The target is a NUDIX hydrolase from Actinomycetes.

Target sequence: MPKAAIMVVLDGLGNVLMMWRHRFIIDRWVWELPGGYVDPDEDPAITAAREVEEETGWRPRDVRPLGSFQPSVGTTDAENLLYVAMGADHIGDPVDINEAERVRWIPLASVRDRMARGEIVGAASQVALLHVLAYPPT

Starting antibody Fv, numbered sequentially along each chain: VH: QITLKESGPTLVKPTQTLTLTCTFSGFSLSTTGVGVSWIRQPPGKALEWLASIWSDGGKDNNPSLKSRLTVTKDTSKNQVVLTMTNMDPVDTATYYCARLLDINNDTDMFDVWGQGTLVTVSS VL: DIQMTQSPSSLSTSVGDRVTITCRASQGVFGFFAWYQQKPGKAPKLLIYAANTLQSGVASRFSGSGSGTDFTFTISSLQPEDVATYFCQQDESFSETFGQGTKLEIK

Here is the predicted structure of the unmutated complex.
């Protein structure tokens, strides 16, 4: 199965870059982290950074590995690779406009409340955000 | 220099449909992260956001008024049109259009406003 | 459906005084927050966005702070031209609501 790469992009002001998108199966608007499937023969960190730029219009800086997890270890080998970026530059408009309706810098301090309110529901987004909250990057 | 101006009827009877046009200059709805919003203010009361339309055609509506509102744009004419159905005396207000911005993905903001037009709903 | 409650509803004070106006949101809005000034018969003017960022051309005596549900607007030293009504606005989840306003007057 293709691996997925997900990135927590931090601005150094206490915010994380997220996408506001509709998930038709649950019929809800939710916040999600940018990411995508890893291209064969490419460094997953490079793929993740490119996907962030294409989906959000922001180019991440200082990308570091954060960890990994298996969302369905009992049924599917579909590893999720997690990255954190320590800064980003606003390059322009997202190239891939089909990924999200809106993009916004979300305060890390709001993330737990947004999870409790059902605004962050995706497993990769929750795992990556909780990882950064538990182990703040320096 | 950026300007917006509201135009349309100033007196409307109950149950009629209000149509207001916002004509603007100094910016274009072809620019990403730019939109136009409609906000109203009843005499002596708080501002109430009505609807927004973005350069990409995206729309946001006040949920309490959604069934009554339609917003459209004509980018080539630098115009945005608000239609509000089933007017009632409680809808008497000054109606503003404003430029809507979200350039750095921080906050939607209304940085330049038109002068407003008073719409009175009365028999 | 976020309700904004401003305090006080009106305020009368002297030139040179420090002015503080607060807004409370019914749920967390976490910095998606703006402040406007409206003089009688005029359209609102944006002063502060993103809770604490001054709009271009706005005097440095104006400032904003706060996060979550509680937000504060401050004029460090009141000037005669600051007589106006001040409104807060939240922009959480792209649904805008405004506070009811605070009318500021000079004694």
């Amino acid at each position: 199965m293709p691996k997925a790469a997900i990135m927590v992009v931090l601005d150094g002001l206490g915010n994380v870059l997220m996408m506001w998108r509709h998930r038709f199966i649950i019929d809800r608007w939710v916040w999600e982290l940018p990411g995508g499937y890893v291209d064969p023969d490419e460094d997953p960190a490079i793929t993740a950074a490119r996907e962030v730029e294409e989906e959000t219009g922001w180019r991440p800086r200082d990308v570091r590995p954060l960890g990994s997890f298996q969302p369905s270890v009992g049924t599917t080998d579909a590893e999720n690779l997690l990255y954190v970026a320590m800064g980003a530059d606003h390059i322009g408009d997202p190239v891939d406009i089909n990924e999200a309706e809106r993009v916004r810098w979300i305060p890390l301090a709001s993330v737990r409340d947004r999870m409790a309110r059902g605004e962050i529901v995706g497993a990769a987004s929750q795992v990556a955000l909780l990882h950064v909250l538990a182990y703040p990057p320096t | 220099q950026i300007t917006l101006k509201e135009s349309g009827p100033t007196l409307v009877k109950p149950t009629q449909t209000l149509t207001l046009t916002c004509t603007f200059s100094g910016f274009s709805l072809s620019t990403t992260g730019v939109g136009v919003s409609w906000i109203r203010q009843p005499p002596g009361k708080a501002l109430e956001w009505l609807a927004s339309i973005w350069s990409d055609g995206g729309k946001d509506n006040n949920p309490s008024l959604k069934s009554r509102l339609t917003v459209t744009k004509d980018t080539s004419k630098n115009q945005v049109v608000l239609t509000m159905t089933n007017m009632d005396p409680v809808d008497t207000a000054t109606y503003y259009c404003a430029r809507l911005l979200d350039i750095n993905n921080d906050t939607d903001m209304f940085d330049v406003w038109g002068q407003g037009t008073l719409v009175t709903v009365s028999s | 459906d976020i309700q904004m409650t401003q305090s006080p509803s009106s305020l009368s004070t002297s030139v040179g005084d420090r002015v503080t106006i607060t807004c409370r949101a019914s749920q967390g809005v976490f910095g998606f927050f703006a402040w406007y000034q409206q003089k009688p018969g005029k359209a609102p003017k944006l002063l502060i966005y993103a809770a604490n960022t001054l709009q271009s051309g706005v005097a440095s005596r104006f400032s904003g702070s706060g996060s979550g549900t509680d937000f504060t607007f401050t004029i460090s030293s009141l000037q005669p031209e600051d007589v106006a009504t001040y409104f807060c606005q939240q922009d959480e989840s792209f649904s805008e609501t405004f506070g009811q306003g605070t009318k500021l007057e000079i004694k």

All structures, and the effect of every substitution, are inferred from computation rather than measured.

## Round 1: heavy-chain I103V

Relative to the incumbent, here the starting design, heavy-chain I103V makes the predicted interaction neither stronger nor weaker. Neither isoleucine nor valine holds a consistent target contact at this CDR-H3 position, which may be why trimming a methyl group matters little. I103 stays.

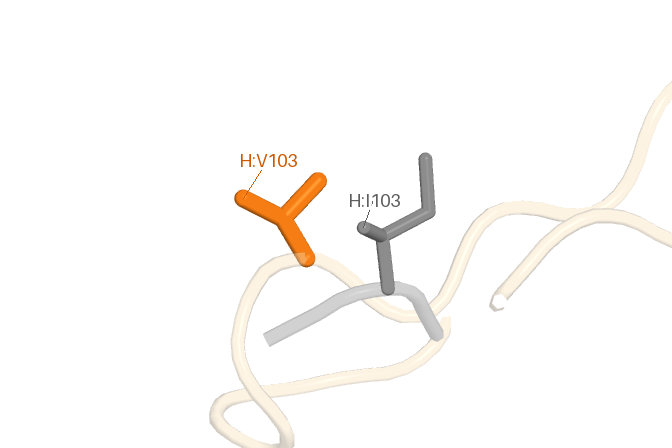
Heavy-chain I103V, with the old side chain gray and the new one orange; target residues, blue in close-ups, are too distant to appear here. The close-ups each come from a single predicted structure, whose polar contacts are dashed; the description keeps to bonds found in a majority of the models.

## Round 2: light-chain F32N

The binder bearing light-chain F32N is predicted to engage the target far less tightly than the incumbent does. The CDR-L1 phenylalanine rests against target R104, I106 and P107, whereas the asparagine variant cannot be placed reliably. A small polar amide is probably a poor cover for this largely nonpolar patch. F32 stays.

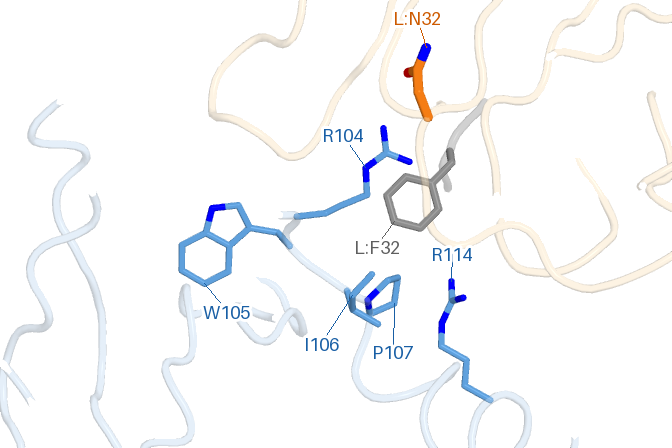
Light-chain F32N laid onto the incumbent's pose, beside target R104, I106 and P107.

## Round 3: light-chain S93G

Predicted affinity after light-chain S93G is sharply reduced. The CDR-L3 serine only grazes target W20 and E119, yet glycine leaves the binding mode uncertain. Such slight contacts do not explain the loss; glycine may loosen a loop whose neighbouring residues both meet the target. S93 stays.

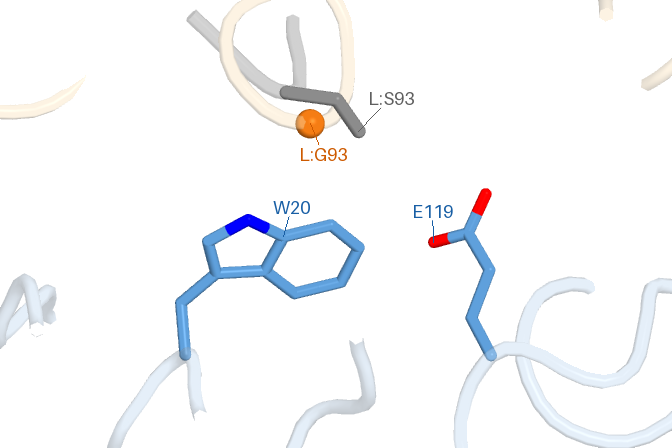
Light-chain S93G, near target W20 and E119.

## Round 4: light-chain F32Q

The light-chain F32Q variant shows greatly reduced predicted binding. The ring's contacts with target R104, I106 and P107 give way to an unresolved arrangement. Glutamine reaches farther than asparagine but also fails, suggesting that the site needs a broad hydrophobic face more than length. The incumbent stands.

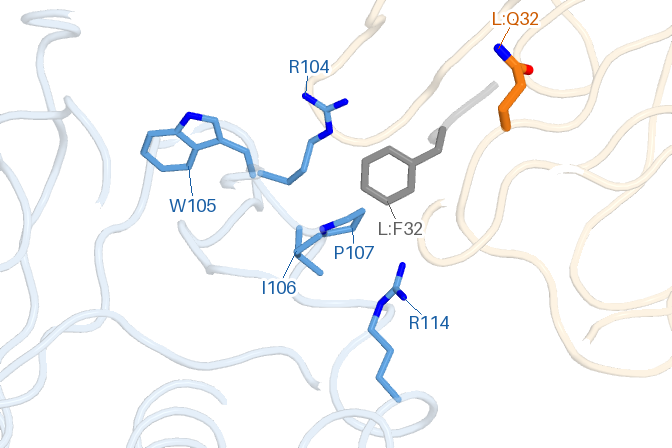
Light-chain F32Q, beside target R104, I106 and P107.

## Round 5: heavy-chain G58K

Relative to the incumbent, heavy-chain G58K makes the predicted interaction much stronger. Glycine at this CDR-H2 position has no lasting target contact. Lysine lies against target E101 and hydrogen-bonds to the backbone of A100 and E101.

Its long side chain and terminal amine suit a loop with accessible carbonyl oxygens. That gain apparently outweighs a newly close approach of two acids, heavy-chain D60 and target E101. G58K is carried forward.

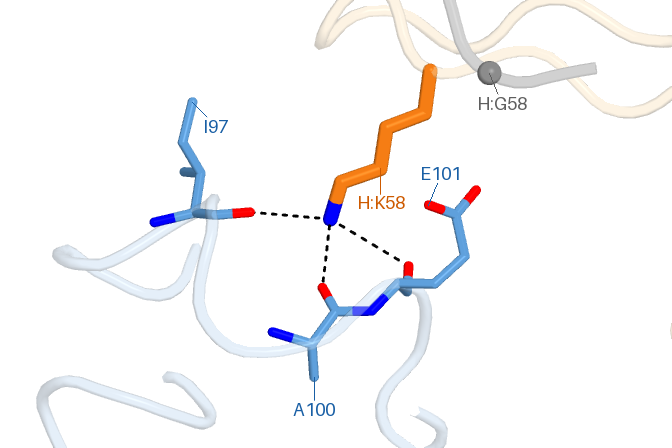
Heavy-chain G58K, with target I97, A100 and E101.

## Round 6: light-chain F30Y

The binder bearing light-chain F30Y is expected to engage the target about as tightly as the incumbent does. The CDR-L1 phenylalanine lies along a target helix, touching S110, D113, R114 and R117. Tyrosine keeps S110 and D113 and hydrogen-bonds to the latter, but loses its packing against the arginines. The trade seems even, and F30 stays.

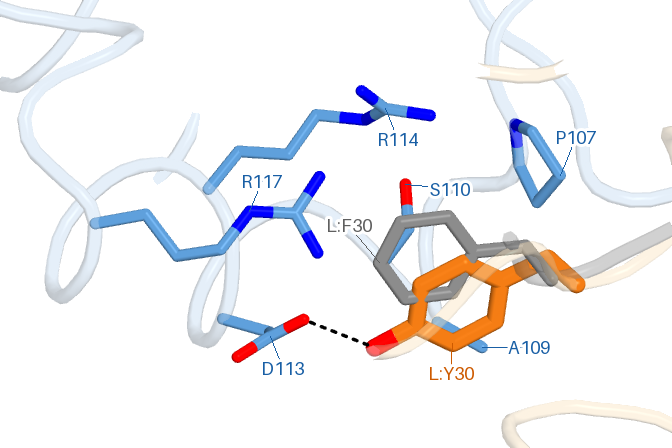
Light-chain F30Y, with target S110, D113, R114 and R117.

## Round 7: heavy-chain W54Q

Computed affinity after heavy-chain W54Q falls steeply. The CDR-H2 tryptophan sits against target R102, while the glutamine variant has no dependable placement. Aromatic rings make good partners for arginine's flat, charged end, and an amide probably cannot replace that surface. W54 stays.

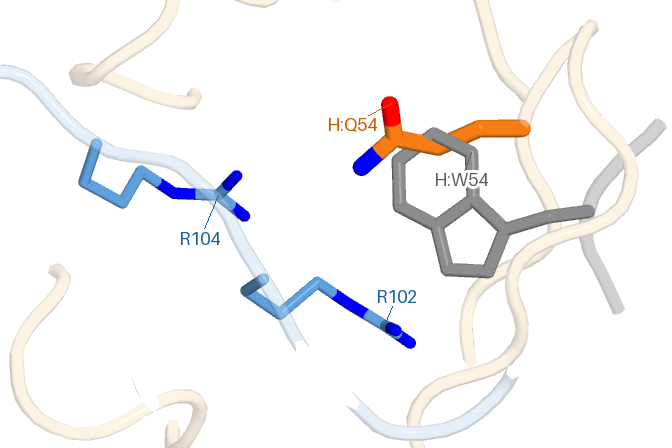
Heavy-chain W54Q, with target R102 and R104.

## Round 8: heavy-chain T107E

The heavy-chain T107E variant shows reduced predicted binding. Both side chains merely brush target R104 from CDR-H3, so the added acid earns no salt bridge.

Elsewhere, heavy-chain D60 exchanges its proximity to target E101 for a salt bridge with target R102. However, heavy-chain K58 loses its hydrogen bond to target A100, and light-chain F30 comes away from target R117. These losses may outweigh the gain, and T107 stays.

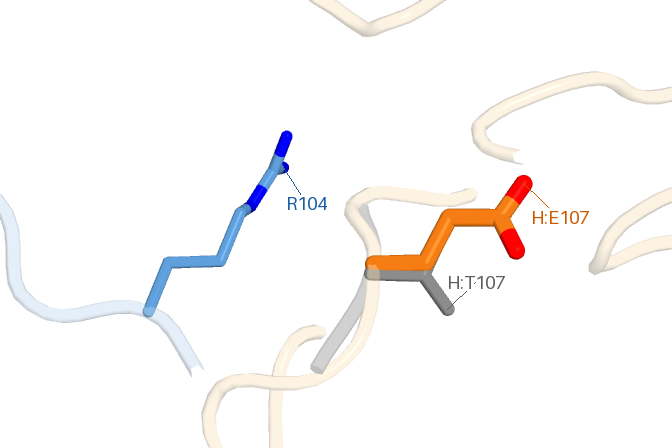
Heavy-chain T107E, near target R104.

## Round 9: heavy-chain K58M

Relative to the incumbent, heavy-chain K58M makes the modelled interaction much weaker. Lysine bonds to the backbone of target A100 and E101; with methionine, no clear binding mode emerges. Methionine has similar reach but, like the original glycine, no side-chain donor, which points to the charged amine as the useful feature. K58 stays.

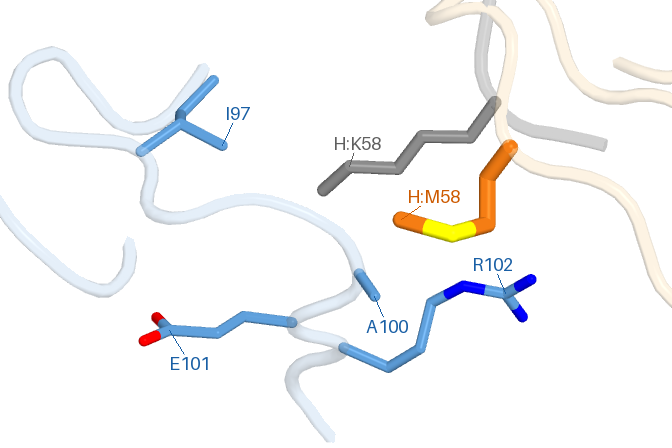
Heavy-chain K58M, with target I97, A100, E101 and R102.

## Round 10: heavy-chain T32S

The binder bearing heavy-chain T32S is predicted to hold the target about as tightly as the incumbent does. The CDR-H1 threonine both hydrogen-bonds to target D93 and leans against it. Serine keeps only the bond, so the methyl group appears dispensable. T32 stays.

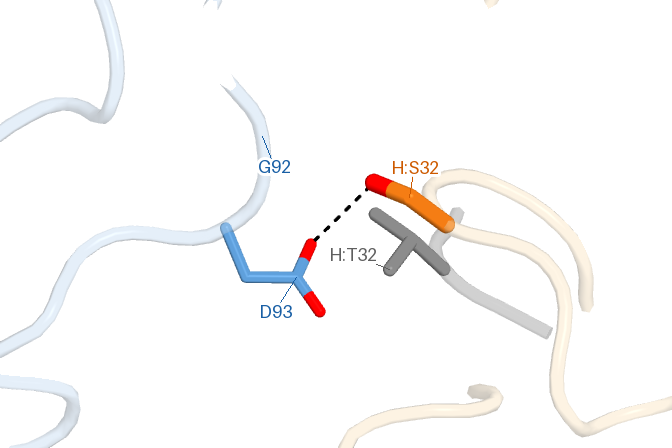
Heavy-chain T32S, with target G92 and D93.

## Round 11: light-chain E96Y

Predicted affinity after light-chain E96Y is improved. The CDR-L3 glutamate has no persistent target contact, and tyrosine only skims target R102, while heavy-chain T32 gains contact with target G92. These small changes do not fully explain the result; removing an acid with no target partner, or filling space beside the interface, may help. E96Y is carried forward alongside heavy-chain G58K.

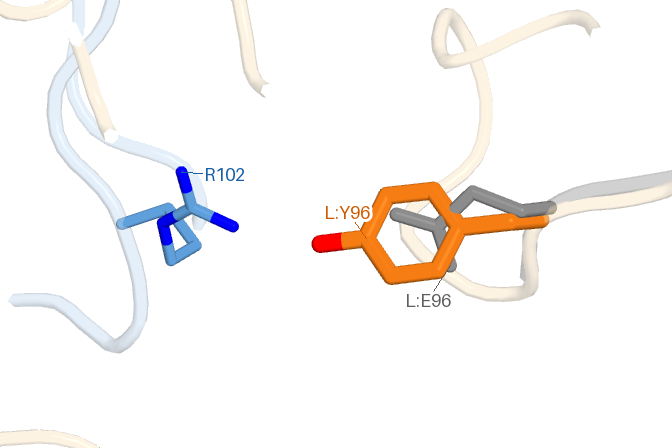
Light-chain E96Y, near target R102.

## Round 12: light-chain F30Y

Built on the updated incumbent, the light-chain F30Y variant shows essentially unchanged predicted binding. Tyrosine again hydrogen-bonds to target D113, but of phenylalanine's packing along the helix it retains only target S110. Heavy-chain T32 also loses contact with target G92. The polar bond seems only to offset lost packing, and F30 stays.

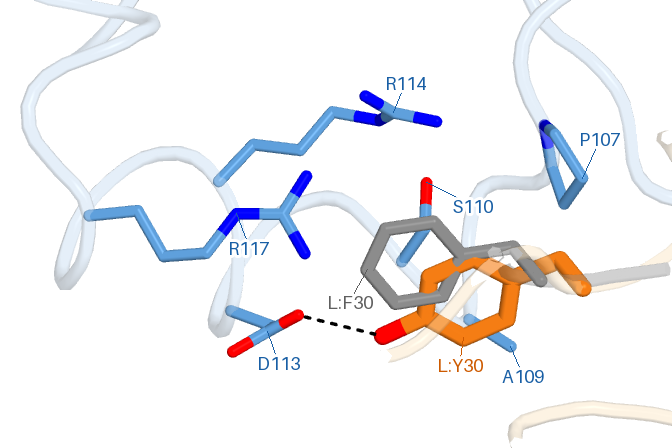
Light-chain F30Y, beside target S110, D113, R114 and R117.

## Round 13: heavy-chain D106Y

Relative to the incumbent, heavy-chain D106Y makes the predicted interaction stronger. The CDR-H3 aspartate hardly reaches target W105. Tyrosine rests against that tryptophan and hydrogen-bonds to target D11, while heavy-chain N104 gains packing against target H90. A ring tipped with a hydroxyl plausibly suits a site offering both an aromatic surface and an acid. D106Y is carried forward.

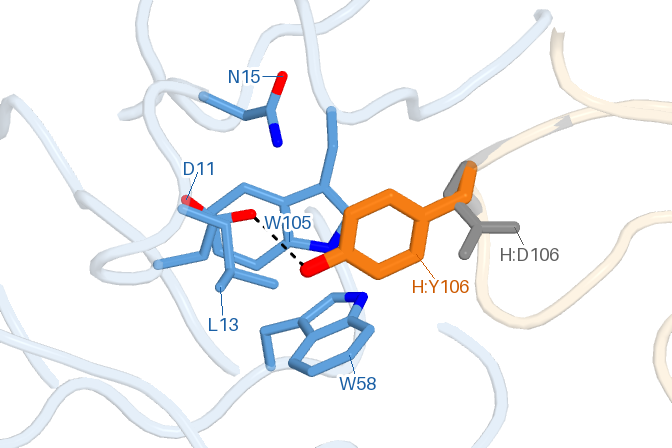
Heavy-chain D106Y, with target D11, L13, N15, W58 and W105.

## Round 14: light-chain F94N

The binder bearing light-chain F94N is expected to engage the target less tightly than the incumbent does. The CDR-L3 phenylalanine nestles among target W20, W31, R102 and R104. Asparagine keeps only W20.

On the heavy chain, T32 loses its hydrogen bond to target D93, and D56 moves close to that same acid. Heavy-chain W54 and N104 also lose their packing against target R102 and H90, respectively. The ring therefore seems to help seat both chains, and F94 stays.

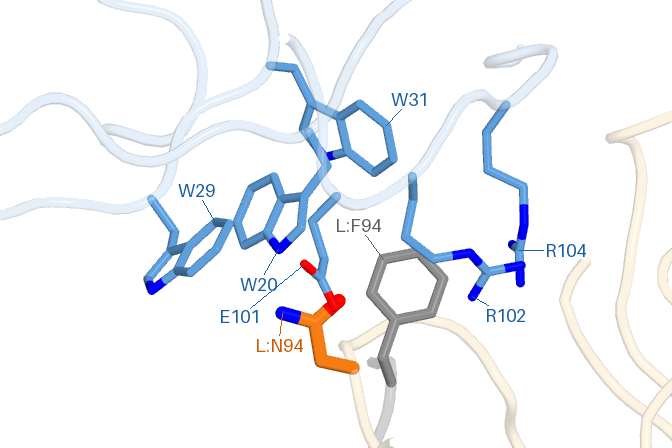
Light-chain F94N, among target W20, W31, R102 and R104.

## Round 15: light-chain E92R

Computed affinity after light-chain E92R is greatly reduced. The CDR-L3 glutamate forms salt bridges with target R114 and R117, despite lying near target E119. The arginine variant has no trustworthy bound arrangement, probably because reversing the charge turns those bridges into repulsion. E92 stays.

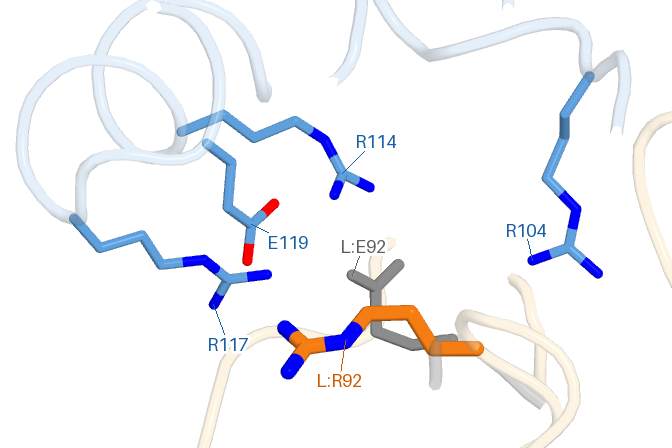
Light-chain E92R laid onto the incumbent's pose, with target R114, R117 and E119.

## Round 16: heavy-chain D60R

The heavy-chain D60R variant shows roughly unchanged predicted binding. The substitution removes a CDR-H2 acid from beside target E101, but arginine finds no stable partner on the target. Heavy-chain K58 meanwhile shifts a backbone hydrogen bond from target E101 to I97. The original repulsion may cost little, and D60 stays.

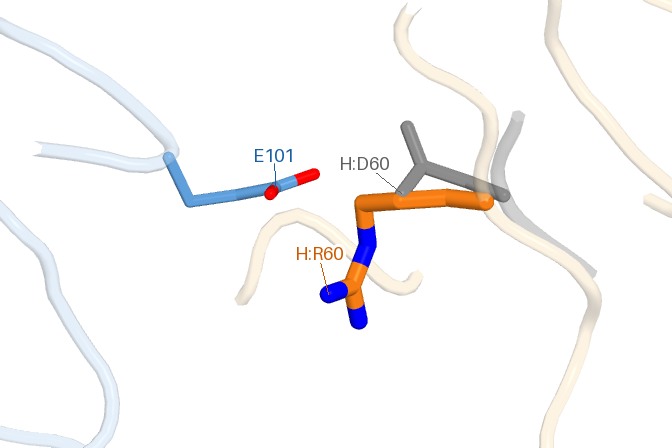
Heavy-chain D60R, near target E101.

## The final design

The best design carries heavy-chain G58K+D106Y and light-chain E96Y, and is predicted to bind far better than the start, with a confidently modelled interface.

Final sequence: VH: QITLKESGPTLVKPTQTLTLTCTFSGFSLSTTGVGVSWIRQPPGKALEWLASIWSDGKKDNNPSLKSRLTVTKDTSKNQVVLTMTNMDPVDTATYYCARLLDINNYTDMFDVWGQGTLVTVSS VL: DIQMTQSPSSLSTSVGDRVTITCRASQGVFGFFAWYQQKPGKAPKLLIYAANTLQSGVASRFSGSGSGTDFTFTISSLQPEDVATYFCQQDESFSYTFGQGTKLEIK

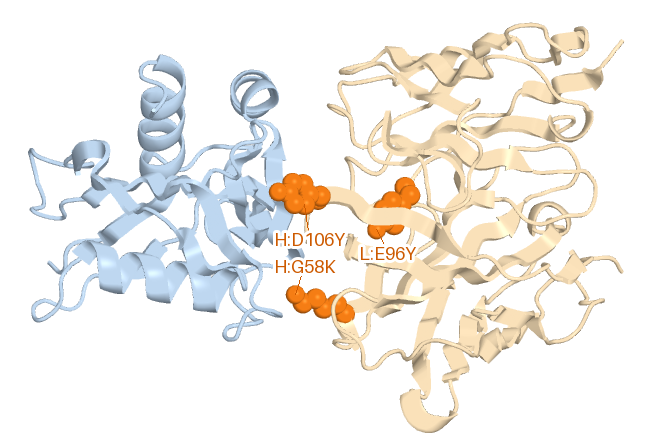
The final complex, with the target pale blue, the binder pale orange and the side chains that differ from the start as orange spheres.

## What the target wants

The predictions favor aromatic rings and paired acids around the target's arginines. Heavy-chain W54 and light-chain F32 and F94 cover the region around target R102 and R104, while light-chain E92 pairs with target R114 and R117. Heavy-chain D102 and D108 and light-chain D91 add salt bridges, and heavy-chain N105 bonds to a target strand, though no substitution tests these.

The predictions also favor lysine at heavy-chain 58 to reach the target's loop backbone, tyrosine at heavy-chain 106 to meet target W105 and D11, and, for less clear reasons, tyrosine at light-chain 96. Conservative substitutions are tolerated at light-chain 30 and heavy-chain 32 and 103.

They argue against replacing the key rings with amides, reversing the charge at light-chain 92, removing the amine at heavy-chain 58, placing glycine at light-chain 93, or adding an acid at heavy-chain 107.